# Mutating an antibody against an Fe-S metabolism protein

The target is an Fe-S metabolism associated domain-containing protein from Pseudoclavibacter.

Target sequence: MHDVTLPESLDLLREELLEVSPRDRLELLAEIGAELPGVDPGDAESFERVIECQSPVFFDVSLTPERRVHLRISVPPGAPMTRGFAAALVQGVDGQEPEALLRLPEDLPSALGLTDLVSPLRRSGMVALQARAKRQLLERLSAAGLS

Starting antibody Fv, numbered sequentially along each chain: VH: EVQLVQSGPELKKPGASVKVSCKASGYDFLAYDINWVRQAPGQGLEWMGWIDTEESEPTYADDFKGRFVFSLDTSVSTAYLQISSLKAEDTAVYYCERGLNRENWGQGTLVTVSS VL: DIQVTQSPSSLSASVGDRVTITCITSTDEDNYINWYQQKPGKVPKLLISGANKLRPGVPSRFSGSGSGTDFTLTISSLQPEDVATYYCLQSGKKYDTFGQGTKVEIK

All structures and outcomes here are predicted rather than measured, so real binding may differ.

## Mutant 1

Q: What does heavy-chain E54G/E55G/L100R do to the starting design?

A: It is expected to hurt badly. In CDR-H2, E54 and E55 both form salt bridges with target R122, which glycine cannot do. In CDR-H3, L100 rests against target D24, E27 and E31. Arginine might suit those acids, but the mutant has no reliable predicted placement, so its own effect is unknown.

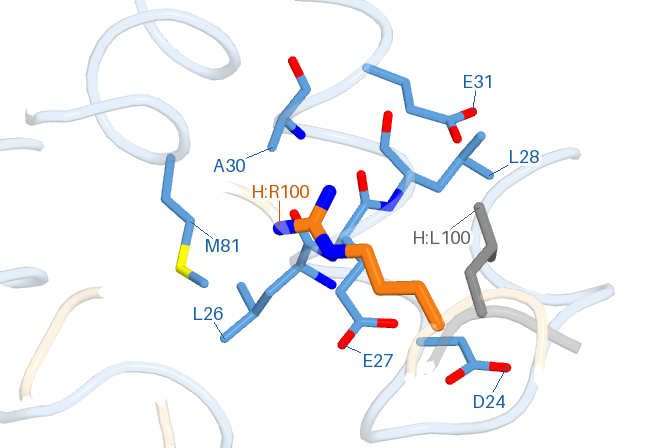
Heavy-chain L100R, overlaid on the earlier pose near target D24, E27 and E31, with the old side chain gray, the new orange and target residues blue. Each close-up shows one of several predicted models, with close polar atoms joined by dashes; only those that persist from model to model count as bonds in the text.

## Mutant 2

Q: How does heavy-chain E54D/E55D fare?

A: This pair should hurt, and leaves the pose uncertain. The glutamates bridge to target R122, while E54 also touches target A79 and P80 and E55 hydrogen-bonds to target S119. Aspartate keeps the charge but is shorter, so reach may matter.

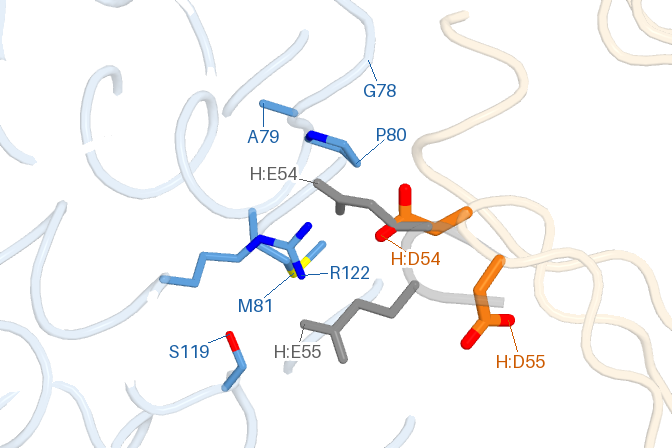
Heavy-chain E54D/E55D near target P80, S119 and R122.

## Mutant 3

Q: What comes of heavy-chain A31L/Y32K/E54Q?

A: Little change is expected, and the starting design remains the current lead. In CDR-H1, position 31 shifts from target P80 to A30 and E31. K32 trades tyrosine's packing and hydrogen bond for a salt bridge with target E31. Q54 still touches target P80 but gives up the R122 bridge, and heavy-chain L30 loses target G78 and P80. Gains and losses may cancel.

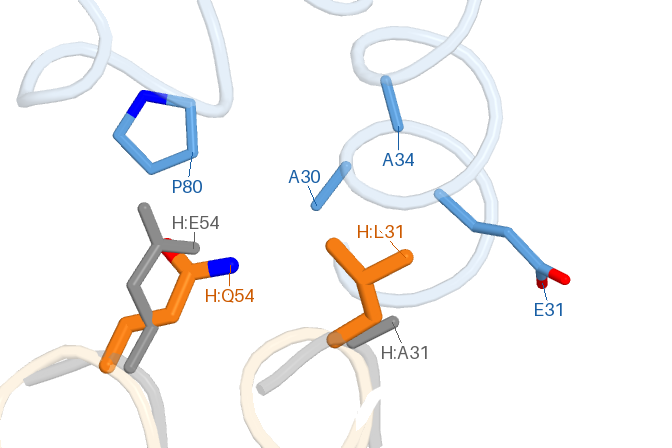
Heavy-chain E54Q and A31L near target A30, E31 and P80, with the old binder overlaid on the new pose.

## Mutant 4

Q: What about heavy-chain A31W/Y32R/E55Q?

A: The mutations are expected to hurt. No dependable pose emerges, so explanations are tentative. Tryptophan may be too large where A31 meets target P80, arginine replaces a ring lying against target E27 and E31, and glutamine cannot form a salt bridge with target R122.

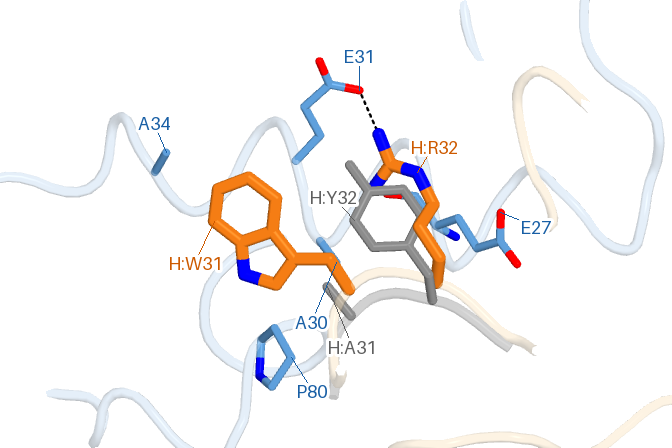
Heavy-chain A31W/Y32R near target E27, E31 and P80.

## Mutant 5

Q: What happens with heavy-chain W50F and light-chain Y32T/K94R?

A: They are predicted to hurt, with the placement left in doubt. Heavy-chain W50 lies against target R23. Light-chain Y32, in CDR-L1, covers target V20 and S21 and hydrogen-bonds to the E19 backbone. Shrinking both residues probably costs contact surface, whereas light-chain K94 only grazes target R23.

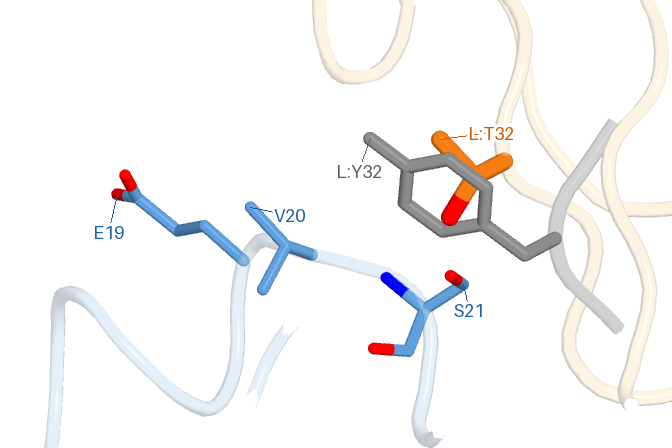
Light-chain Y32T near target E19, V20 and S21.

## Mutant 6

Q: What is the effect of heavy-chain A31V/D52N?

A: It is expected to help greatly, and this mutant becomes the current lead. Where alanine touched target P80, valine meets the helical residues A30 and E31. Position 52, formerly at the fringe of target R122, makes no lasting contact. Heavy-chain D33 gains packing with target E27, although hydrogen bonds to target S119 and D24 disappear elsewhere. Valine may fit the helix better, and removing a charge may ease the approach to an acidic surface, but neither is tested alone.

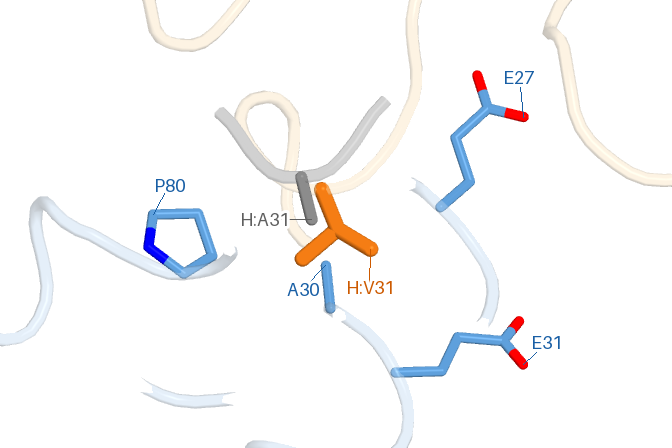
Heavy-chain A31V near target E27, A30, E31 and P80.

## Mutant 7

Q: What follows from heavy-chain D28N/D33N with light-chain A51K?

A: These are expected to help, and are carried forward in the current lead. Heavy-chain D33 placed a negative charge beside target E27. Asparagine removes that repulsion and adds a hydrogen bond while keeping the backbone one. In CDR-L2, K51 reaches target E19, which alanine did not, while heavy-chain position 28 stays out of contact. All the mutations make the binder less negative, which plausibly suits this patch, though their shares cannot be separated.

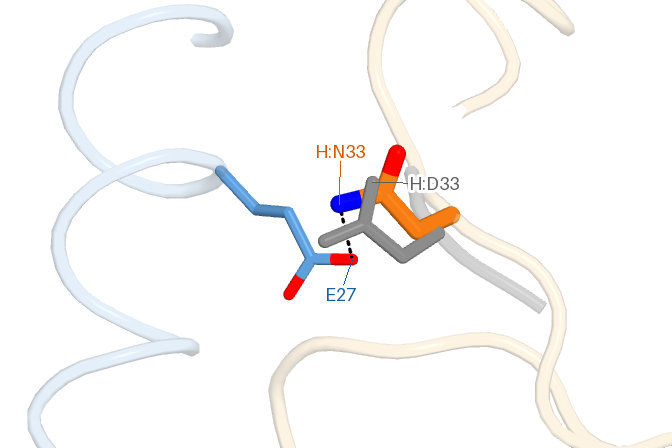
Heavy-chain D33N beside target E27.

## Mutant 8

Q: How does heavy-chain N33I/W50L compare with the current lead?

A: It is expected to hurt severely. I33 keeps the packing and backbone hydrogen bond with target E27, but its side chain offers the acid no polar partner. L50 still touches target R23, without an aromatic face for the arginine. Heavy-chain L100 also loses target L28. A new hydrogen bond from light-chain S91 to target R23 apparently cannot compensate.

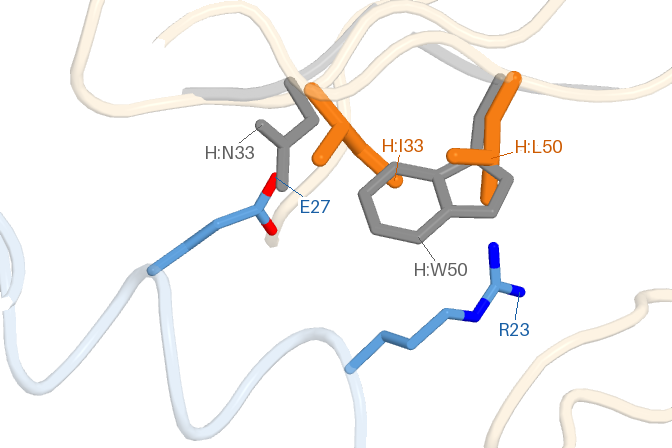
Heavy-chain N33I/W50L near target R23 and E27.

## Mutant 9

Q: What do heavy-chain V31A/N33D and light-chain D30N do?

A: The model expects them to hurt a great deal, and finds no trustworthy pose. In the current lead, heavy-chain V31 touches target A30, E31 and P80, and N33 hydrogen-bonds to target E27. Reverting them probably sacrifices packing and restores the repulsion. Light-chain D30 only brushes target P22.

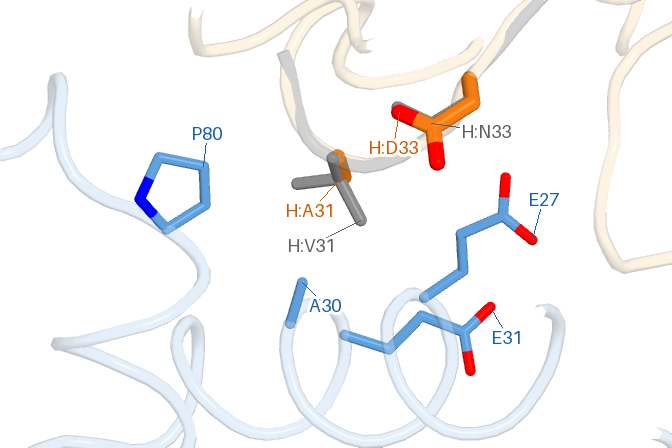
Heavy-chain V31A/N33D, overlaid on the earlier pose near target E27, A30, E31 and P80.

## Mutant 10

Q: What results from heavy-chain N33W/G99S with light-chain Y32F?

A: The combination should hurt considerably. Heavy-chain W33 reaches target L26 and M81 but gives up the side-chain hydrogen bond to E27, while S99 forms one. Light-chain F32 still covers target V20, S21 and P22, but without a hydroxyl it drops the hydrogen bonds to target R25 and the L18 backbone. Heavy-chain L100 also loses its packing with target E27, L28 and E31, suggesting that added bulk disturbs the fit.

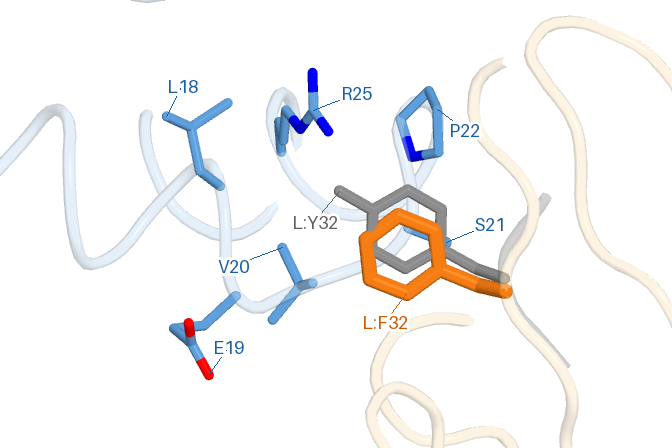
Light-chain Y32F near target L18, V20, S21, P22 and R25.

## Mutant 11

Q: How do heavy-chain L100Y and light-chain K94R fare?

A: They are expected to hurt. Heavy-chain Y100 touches target D24, E27, L28 and E31 as leucine did, but the backbone hydrogen bond to E27 is gone. The larger ring may nudge the loop out of position. Light-chain position 94 remains marginal to target R23.

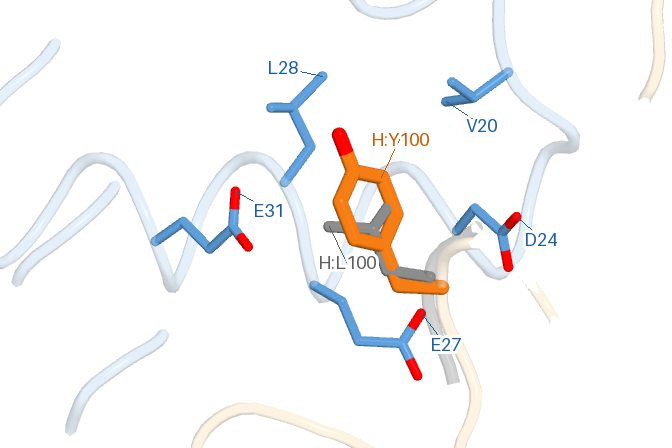
Heavy-chain L100Y near target D24, E27, L28 and E31.

## Mutant 12

Q: What does heavy-chain L30S/G99R bring?

A: It is predicted to hurt substantially. Serine abandons leucine's contacts with target G78 and P80. Where glycine only skimmed target E27, R99 bonds to it through the backbone and forms a salt bridge with target D24, but also approaches the positive target R23. Heavy-chain N33 loses its packing and side-chain hydrogen bond with target E27, so arginine may be crowding its neighbors.

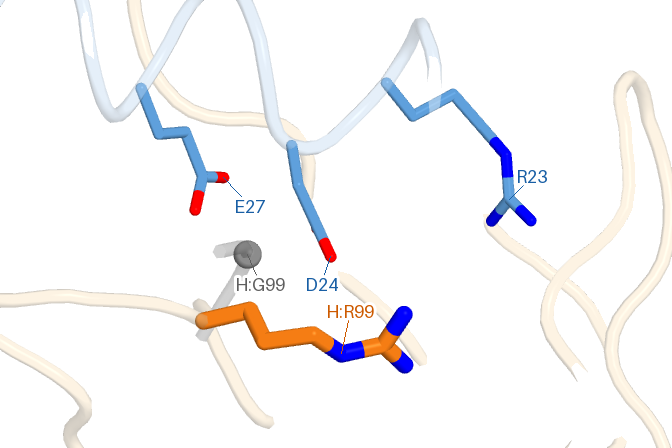
Heavy-chain G99R near target R23, D24 and E27.

## Mutant 13

Q: What is the outcome of heavy-chain L30M/Y32N/R102W?

A: The set is expected to hurt heavily, and its pose is unresolved. Tryptophan cannot keep the R102 salt bridge with target D24, although it removes a charge near target R23. Asparagine lacks the ring that Y32 lays against target E27 and E31. Methionine is a milder change beside target G78 and P80.

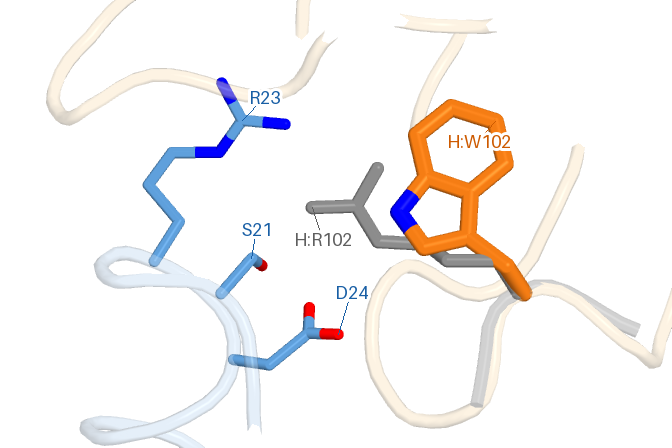
Heavy-chain R102W, overlaid on the earlier pose near target S21, R23 and D24.

## Mutant 14

Q: What about heavy-chain L30V/R102N with light-chain D30F?

A: These too should hurt badly, with no reliable placement to inspect. Valine may fall short of target G78 and P80, and neutral asparagine forfeits the salt bridge to target D24. Phenylalanine adds bulk at the edge of target P22, with unknown effect.

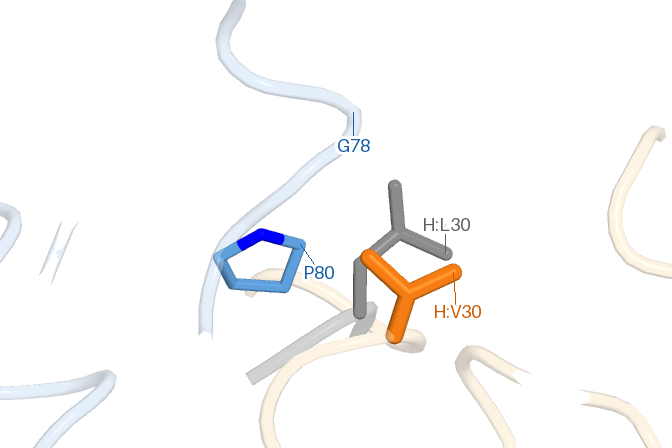
Heavy-chain L30V near target G78 and P80.

## Mutant 15

Q: What happens with heavy-chain L100V and light-chain D30W/G50S?

A: Expect these to hurt sharply, and the pose is again uncertain. Valine may be too short to span target D24, E27, L28 and E31 as leucine does. The light-chain mutations enlarge residues that hardly reach target P22 and E19, and could cause crowding.

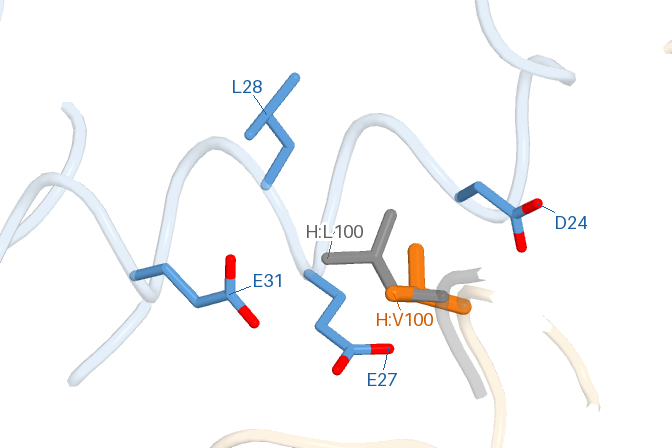
Heavy-chain L100V near target D24, E27, L28 and E31.

## Mutant 16

Q: How do heavy-chain L100H and light-chain Y32L/G92Y compare?

A: They are expected to hurt greatly, and the model cannot settle on a pose. Histidine puts a polar ring where leucine meets target L28. Light-chain L32 cannot make tyrosine's hydrogen bonds to target L18 and R25, and Y92 may not fit where glycine skirts target P22 and R23.

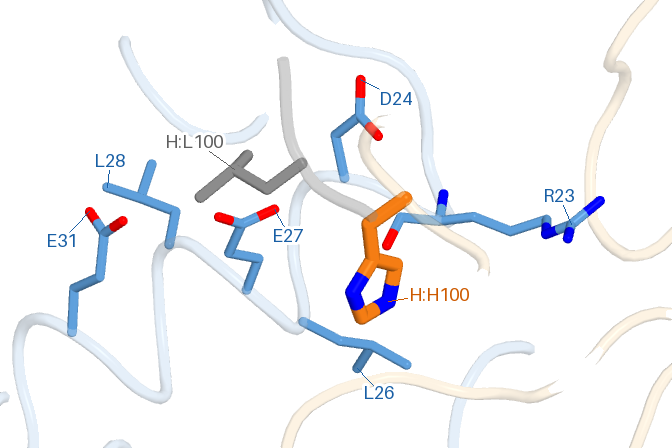
Heavy-chain L100H near target D24, E27, L28 and E31.

## Mutant 17

Q: What do heavy-chain Y32K and light-chain K94F do?

A: The pair is predicted to hurt markedly. Heavy-chain K32 still touches target E27 and E31, turning the E31 hydrogen bond into a salt bridge. However, neighboring V31 loses target E31, and N33 loses its packing and side-chain hydrogen bond with target E27. Light-chain F94 stays peripheral. Tyrosine may support this loop, although Y32K in mutant 3, with different partners, came with no net loss.

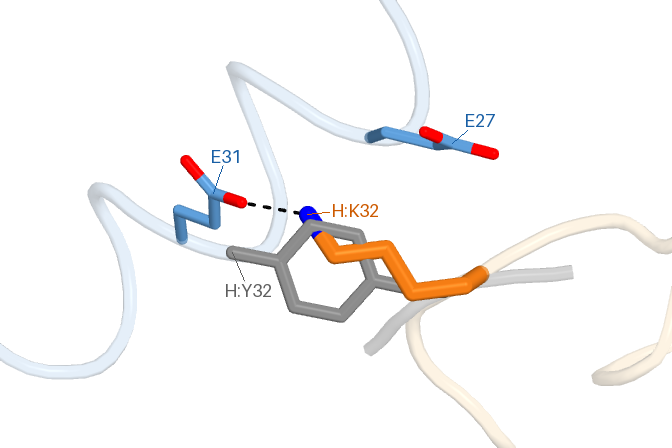
Heavy-chain Y32K near target E27 and E31.

## The resulting design

Mutant 7 is the best overall, carrying heavy-chain D28N/A31V/D33N/D52N and light-chain A51K. It has a confidently modelled interface and is expected to do far better than the start.

Final sequence: VH: EVQLVQSGPELKKPGASVKVSCKASGYNFLVYNINWVRQAPGQGLEWMGWINTEESEPTYADDFKGRFVFSLDTSVSTAYLQISSLKAEDTAVYYCERGLNRENWGQGTLVTVSS VL: DIQVTQSPSSLSASVGDRVTITCITSTDEDNYINWYQQKPGKVPKLLISGKNKLRPGVPSRFSGSGSGTDFTLTISSLQPEDVATYYCLQSGKKYDTFGQGTKVEIK

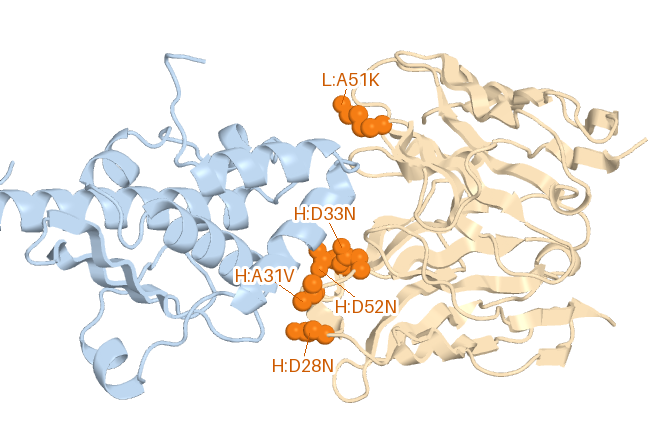
The final complex, with the target pale blue, the binder pale orange and side chains that differ from the start as orange spheres.

## What this target wants

Because mutations came in groups, individual preferences are inferences. Along the acidic helix bearing target D24, E27 and E31, the predictions favor close packing with few negative charges. On the heavy chain, that means a compact hydrophobic V31, aromatic Y32, neutral hydrogen-bonding N33, leucine at 100 and a positive R102 for target D24.

Around this core, they favor heavy-chain L30 against target G78 and P80, W50 against target R23, and the long acidic E54 and E55 toward target R122. On the light chain, Y32 supplies both a ring and a hydroxyl, K51 and K53 meet target E19, K93 pairs with target D116, and D96 pairs with target R23.

The predictions argue against an acid or a hydrophobe at heavy-chain 33, enlarging heavy-chain G99, replacing heavy-chain L100, and shortening the glutamates. A new salt bridge is a poor trade when the surrounding packing and hydrogen bonds are lost.